Side-chain edits in a minibinder against DNA polymerase III subunit beta

The target is DNA polymerase III subunit beta from Desulfitobacterium, possibly a single domain of it.

Target sequence: MKHEAAINEYKERLSHKLGDNLIVAKLFGSVARGTDTPESDIDILVLLEDVDERTRDEIVEATVDVNVEHDVVICPVVMTATEYKFPLFQETSFYQAIEREGIVL

Starting binder sequence: MSEKERLKRIYRKLFRKMRKIMKRIENGDDDDDILDDIDDILDALRKLSDHDRSKIVRPVFRFFRFKLLQLFLLKLQQ

The two are predicted to dock like this:
């Protein structure tokens, strides 16, 4: 499947560039639910130990490269573990959807 | 330059400009500086087809929309 190749390359690029800083990448949204169409965005949570300008640049580079080369629309959501555990964030529909339907990549 | 390389270049420019806007908002910078960055974004978008614009704008704007939510939640807890 076209999305599978793009998602695998994205995960590989993130793992290579971020190393131990990458806690987990999770697919969520319509692709994770199996309700996607060929035109659906690919929503990916990128959970990190720490986020700085270099880390953001590396995620942007991977996103740009894969989206253009594979003609897909990966939409990363970047969070630290601290942000993900924050009580107000855990009340949002984003958090609840990820916990309900997220697929570890 | 190939079409893919041109699209990547524009993509990177939009990410850079949006990051700069977010930093200016966070720092409380002057509105005129923010408006200038917005104008630069609009100029870059004008160079794209409607199809390419839609595919590039979505991940760029969603990337920063979520950052805005994170900053808002953080400030509410102070």
């Amino acid at each position: 499947m076209k999305h599978e190749a793009a998602i695998n390359e994205y995960k590989e690029r993130l793992s290579h560039k971020l190393g131990d800083n990458l806690i987990v990448a999770k697919l969520f949204g319509s692709v994770a639910r199996g309700t996607d169409t060929p035109e659906s965005d690919i929503d990916i949570l990128v959970l990190l130990e720490d986020v700085d300008e270099r880390t953001r640049d590396e995620i942007v580079e991977a996103t740009v490269d894969v989206n253009v080369e594979h003609d897909v629309v990966i939409c990363p959501v970047v969070m630290t573990a601290t942000e993900y555990k924050f009580p107000l964030f855990q009340e949002t529909s984003f958090y609840q959807a990820i916990e309900r339907e997220g697929i570890v990549l | 330059m190939s079409e893919k390389e041109r699209l990547k270049r524009i993509y990177r420019k939009l990410f850079r400009k949006m990051r700069k806007i977010m930093k200016r908002i966070e720092n409380g910078d002057d509105d005129d500086d923010i408006l200038d960055d917005i104008d630069d974004i609009l100029d870059a978008l004008r160079k794209l087809s409607d199809h390419d614009r839609s595919k590039i704008v979505r991940p760029v704007f969603r990337f920063f929309r979520f950052k805005l939510l994170q900053l808002f939640l953080l400030k509410l807890q102070q």

All structures and binding changes described here are computational predictions, not experimental observations.

The first mutant has phenylalanine in place of Ile56 and leucine in place of Phe66, both in the binder's third helix, and is predicted to bind better than the starting design. Ile56 has no lasting contact with the target, whereas the new ring grazes target Val68. Leu66 gives up the contacts that phenylalanine makes with target Val77, Met79, Phe89 and Phe94. So small a gain beside so broad a loss does not explain the result. Both edits enter the working design.

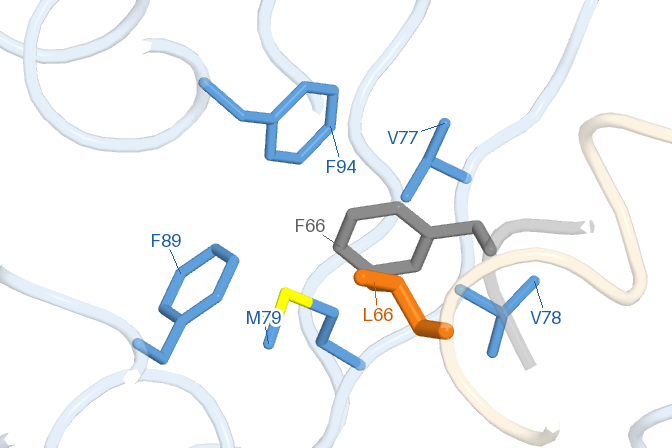
Leucine in place of Phe66 near target Val77, Met79, Phe89 and Phe94, with the old side chain gray, the new one orange and target residues blue. Dashes in these pictures mark polar contacts in a single prediction; the text follows the consensus of the predictions, so the two can differ.

With aspartate in place of Phe56 and asparagine in place of Arg65, predicted affinity is much lower. The model cannot place this mutant reliably, so its contacts are unknown. Aspartate puts a charge where a ring meets the nonpolar target Val68, on an acidic face, which may be unfavorable. Arg65 has no regular partner to lose, but its role cannot be excluded. Neither edit is kept.

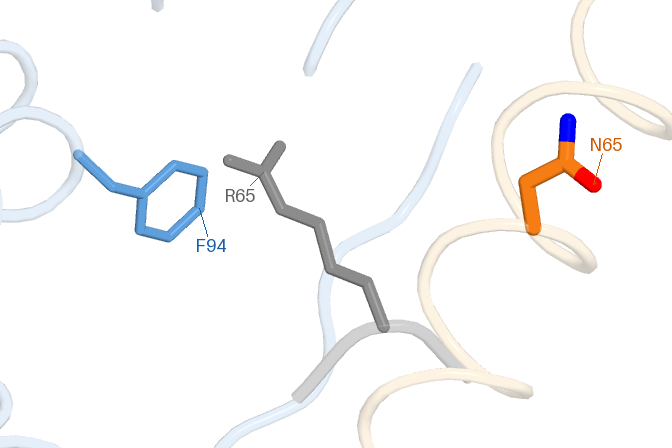
Asparagine in place of Arg65 near target Phe94, with the mutant laid onto the earlier design's pose.

Tyrosine in place of Phe15, in the first helix, together with threonine in place of Arg62, in the third, is predicted to weaken binding greatly. Phe15 rests against target Val60 and Val64, while tyrosine keeps only Val60. Threonine still touches target Cys75 but, being short and neutral, cannot reproduce the arginine's salt bridges to Asp41 and Asp43. Binder Lys55 also loses its hydrogen bond to the target backbone. The lost charge pairing is a plausible cause, and the working design stays as it is.

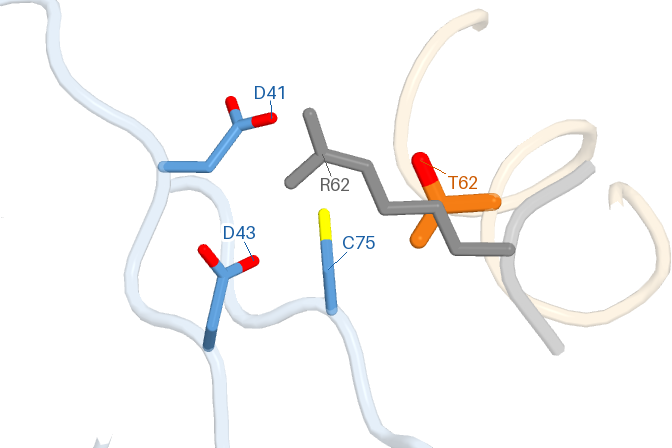
Threonine in place of Arg62, with target Asp41, Asp43 and Cys75.

The next mutant carries phenylalanine in place of Leu66 and arginine in place of Lys67, and is predicted to boost binding. The restored ring again lies among target Val77, Met79, Phe89 and Phe94, a hydrophobic patch that leucine fails to engage. Unlike the lysine, Arg67 lies against target Arg56, despite their like charges. Nearby, binder Gln70 gains a hydrogen bond to the backbone of target Val78, and binder Leu73 meets target Phe89. Refilling the patch is the simplest interpretation, although the edits are not separated. Both are carried forward.

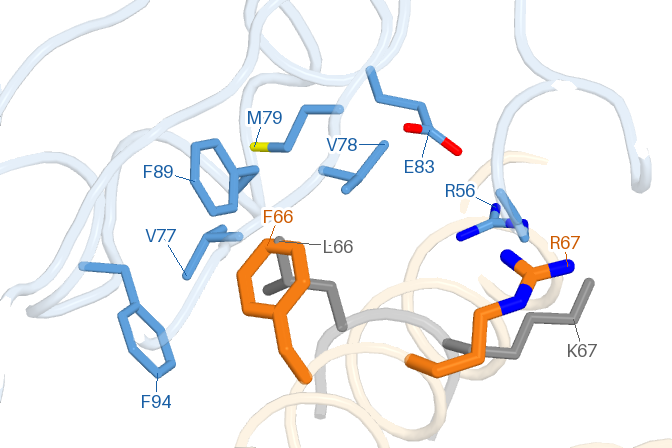
Phenylalanine in place of Leu66 and arginine in place of Lys67, with target Arg56, Val77, Met79, Phe89 and Phe94.

Alanine in place of Arg19, combined with asparagine in place of Arg67, is predicted to be highly damaging. From the first helix, Arg19 forms salt bridges with target Glu53 and Asp57, whereas alanine only brushes target Arg56. Asn67 falls out of contact. New salt bridges from binder Arg16 to target Glu61 and from binder Glu26 to target Arg56 apparently do not compensate, and the mutant is dropped.

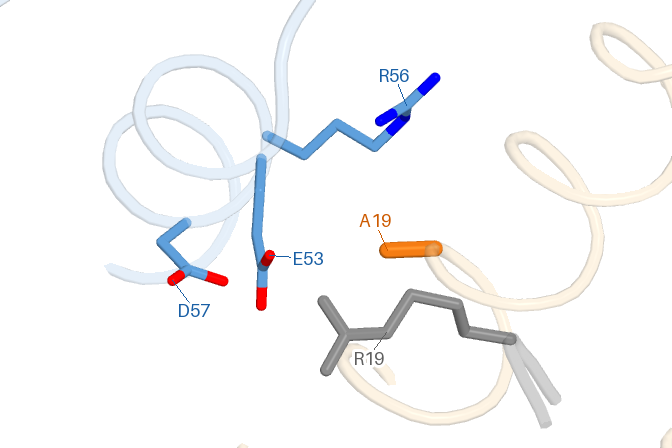
Alanine in place of Arg19, with target Glu53, Arg56 and Asp57.

A mutant with asparagine in place of Arg19 and valine in place of Leu73 is predicted to bind far worse. Asn19 touches target Arg56, but the salt bridges to Glu53 and Asp57 are gone. Val73, late in the third helix, keeps the leucine's contacts with target Leu88 and Phe89 and adds Phe86. This mutant and the previous one both remove the charge at position 19, suggesting that it matters, though valine also suits a helix less well than leucine. Neither edit is retained.

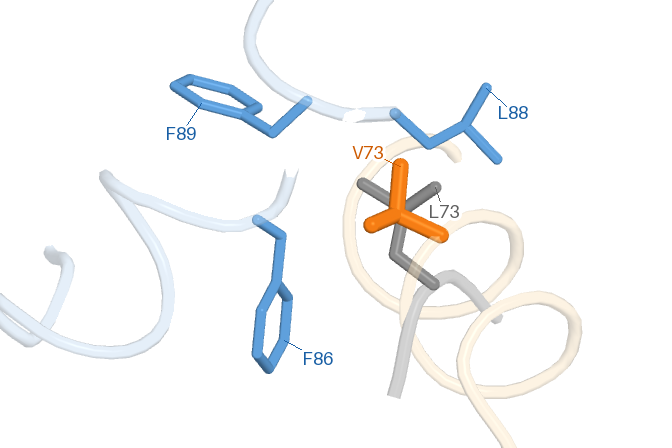
Valine in place of Leu73, with target Phe86, Leu88 and Phe89.

Glycine in place of Lys55, with lysine in place of Arg65, is predicted to diminish binding sharply. No dependable binding arrangement emerges for this pair. In the working design, Lys55 reaches from the third helix to a target loop, pairing with the charge of Asp71, hydrogen bonding to its backbone and lying against Val73. Glycine has no side chain for this and may loosen the helix. Arg65 only skims target Phe94, but both mutants that replace it lack a reliable pose, so it may count too. The pair is set aside.

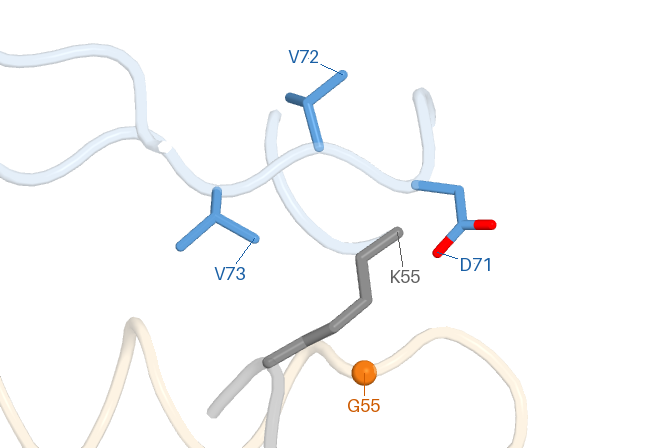
Glycine in place of Lys55 near target Asp71, Val72 and Val73, with the mutant laid onto the earlier design's pose.

Predicted affinity is lower with arginine in place of Lys8 and leucine in place of Phe56. Arg8, in the first helix, preserves the salt bridges to target Asp65 and Glu69 but fits less closely against those residues. Leu56 loses the ring's contact with target Val68, and neighboring binder Lys55 loses its hydrogen bond to target Asp71. A poorer fit at either site could be responsible, and the working design is unchanged.

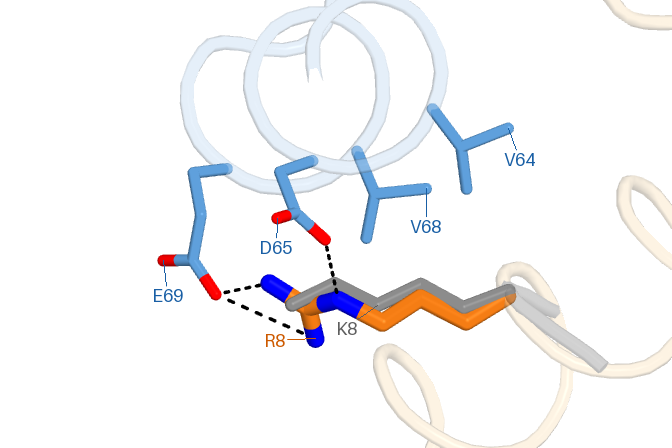
Arginine in place of Lys8, with target Val64, Asp65, Val68 and Glu69.

Tyrosine in place of Phe15, this time with arginine in place of Phe56, is predicted to weaken binding. Here Tyr15 keeps both target Val60 and Val64, although its hydroxyl is an unlikely asset beside valines. Arg56 of the binder trades target Val68 for a salt bridge to Asp71 and a hydrogen bond to the backbone of Asn67, while binder Tyr11 loses its hold on that asparagine. New polar contacts are thus no guarantee of improvement. These edits are discarded.

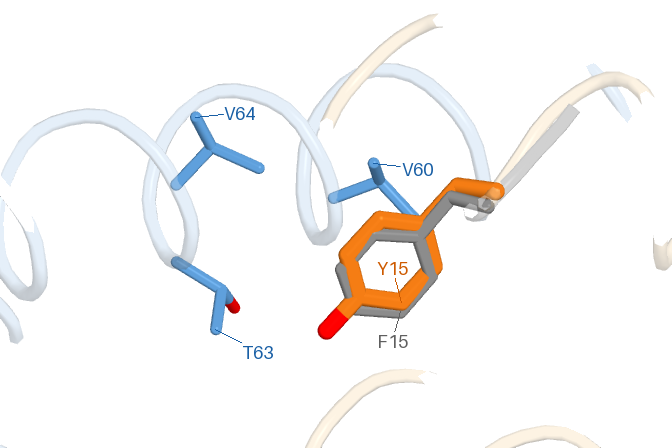
Tyrosine in place of Phe15, with target Val60, Thr63 and Val64.

The combination of isoleucine in place of Pro59 and methionine in place of Leu76, both in the third helix, is predicted to be very damaging. Isoleucine touches the same target residues as proline, Val73 and Cys75, while methionine loses target Leu88. Binder Tyr11 and Lys55 lose their hydrogen bonds to target Asn67 and Asp71. Proline may shape the helix in a way that suits this surface, or the larger isoleucine may crowd it, but the contacts cannot settle this. Pro59 and Leu76 stay.

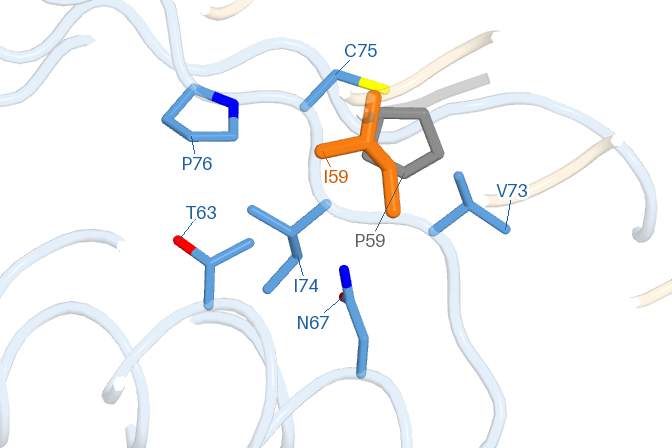
Isoleucine in place of Pro59, with target Asn67, Val73, Cys75 and Pro76.

With arginine in place of Lys8 and tryptophan in place of Phe63, the binder is predicted to bind much worse. Arg8 now keeps its salt bridge to target Asp65 but not to Glu69. Trp63, in the third helix, retains the phenylalanine's contacts with target Val60, Pro76 and Val78 and adds Ile59, while binder Arg67 no longer rests on target Arg56. The double ring may be too bulky, though Arg8 could share the cost. The mutant is not adopted.

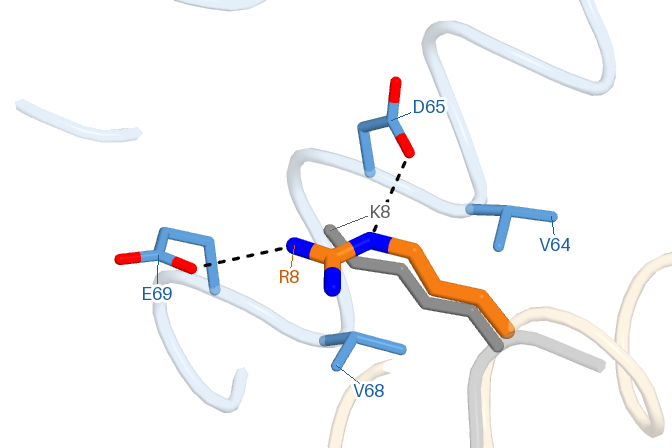
Arginine in place of Lys8, with target Val64, Asp65, Val68 and Glu69.

Leucine in place of Tyr11, paired with tyrosine in place of Phe63, is predicted to be advantageous. Leu11, in the first helix, keeps target Val64 but gives up Val68 and the hydrogen bond to Asn67. Binder Phe56 now extends to target Asn67 and Asp71, perhaps using room left by the smaller side chain. Tyr63 exchanges its nonpolar contacts with target Val60, Pro76 and Val78 for a hydrogen bond to Arg56, which phenylalanine cannot make. Either rearrangement may supply the gain, and both edits join the working design.

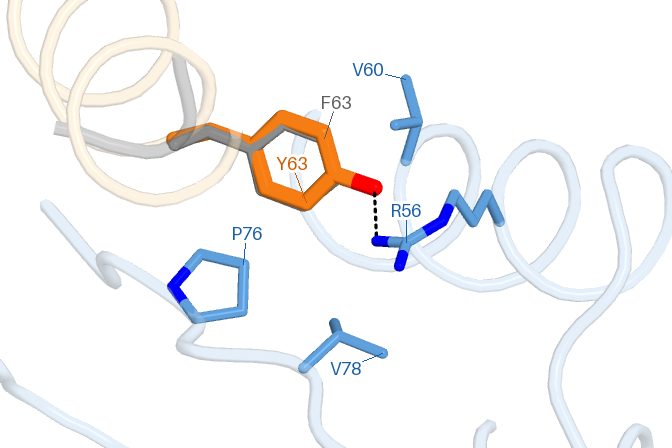
Tyrosine in place of Phe63, with target Arg56, Val60, Pro76 and Val78.

Lysine in place of Leu42 and alanine in place of Gln77 are together predicted to be tolerated, with binding about unchanged. Position 42, in the second helix, does not engage the target with either side chain. Near the binder's C-terminus, Ala77 keeps target Phe86 but loses Leu88, suggesting that the glutamine's extra reach adds little. With no clear gain, the edits are not kept.

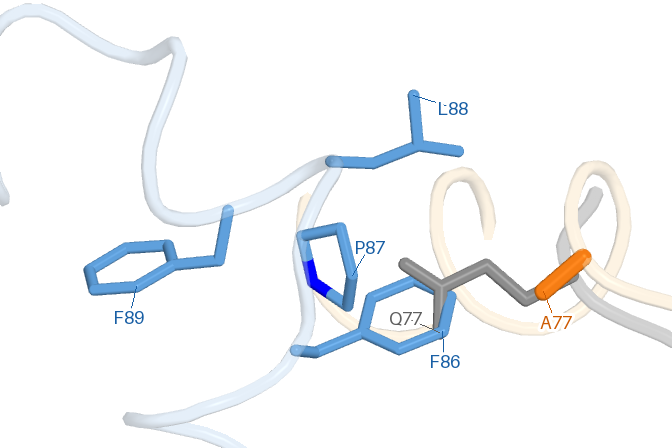
Alanine in place of Gln77, with target Phe86, Pro87, Leu88 and Phe89.

Arginine in place of Lys4, along with leucine in place of Phe15, is predicted to diminish binding. Arg4, early in the first helix, still touches target Val68 but loses the salt bridge to Glu69, so equal charge does not ensure equal pairing. The smaller Leu15 reaches target Val60 but not Val64, and binder Arg19 loses its salt bridge to target Glu53. The first helix appears less well seated, and both edits are left behind.

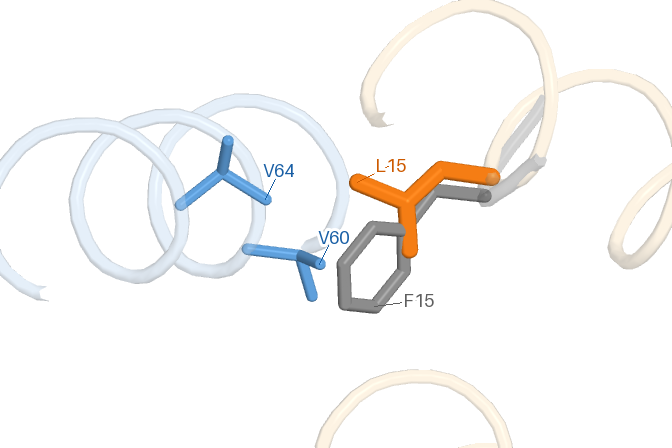
Leucine in place of Phe15, with target Val60 and Val64.

For proline in place of Ser54 with alanine in place of Gln77, predicted affinity is lower. Neither residue at position 54 contacts the target, and Ala77 now loses both target Phe86 and Leu88. Binder Phe56 also parts from target Asp71. Since Ala77 is tolerated alongside Lys42, suspicion falls on the proline, which may distort the third helix just ahead of Lys55 and Phe56. The working design is retained.

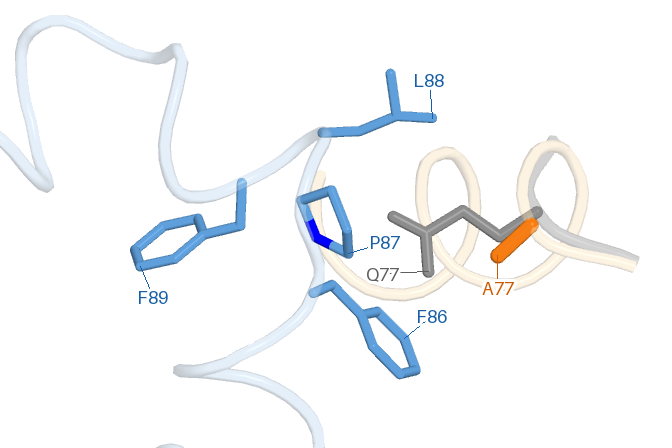
Alanine in place of Gln77, with target Phe86, Pro87, Leu88 and Phe89.

Valine in place of Arg12, with lysine in place of Arg19, is predicted to leave binding about the same. In the first helix, Val12 keeps target Val64 but gives up salt bridges to Glu61 and Asp65, and binder Lys8 takes up the pairing with Asp65. Lys19 holds target Asp57 but not Glu53. Set against the alanine and asparagine mutants, this suggests that a positive charge at position 19 matters more than arginine itself. The edits are not carried forward.

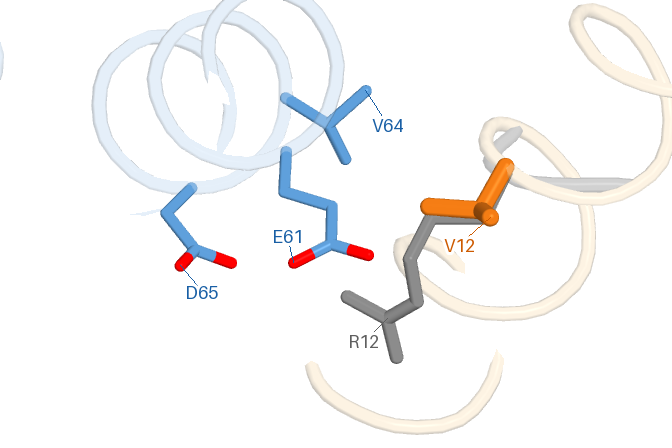
Valine in place of Arg12, with target Glu61, Val64 and Asp65.

The best design overall has leucine in place of Tyr11, phenylalanine in place of Ile56, tyrosine in place of Phe63 and arginine in place of Lys67. It is predicted to bind far better than the starting design, and its interface is modelled with confidence.

Final binder sequence: MSEKERLKRILRKLFRKMRKIMKRIENGDDDDDILDDIDDILDALRKLSDHDRSKFVRPVFRYFRFRLLQLFLLKLQQ

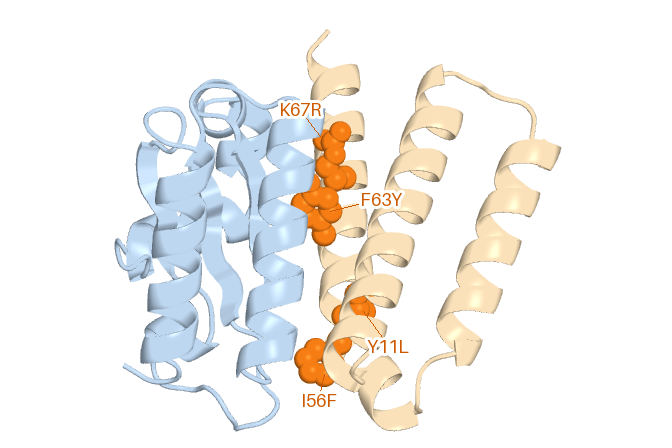
The whole final complex, with the target pale blue, the binder pale orange and side chains that differ from the start as orange spheres.

For this target, the predictions favor positive side chains facing its acidic residues, with nonpolar contacts between them. The main charge pairings join binder Arg19 to target Glu53 and Asp57, Lys55 to Asp71, Arg62 to Asp41 and Asp43, and Lys4 and Lys8 to Glu69. Among nonpolar contacts, they favor binder Phe15 against target Val60 and Val64, Phe56 against Val68, Pro59 against Val73 and Cys75, and Phe66 in the patch around Met79, Phe89 and Phe94. Leu11 and Tyr63 are favored as a pair, with the tyrosine hydrogen bonding to target Arg56. Binder positions 12, 42 and 77 appear more forgiving.

The predictions argue against removing the charge at binder positions 19, 55 or 62, replacing Phe15, Phe56, Pro59 or Arg65, and using arginine at 4 or 8, tryptophan at 63 or proline at 54. Because every mutant carries two edits, each preference for a single position remains an inference.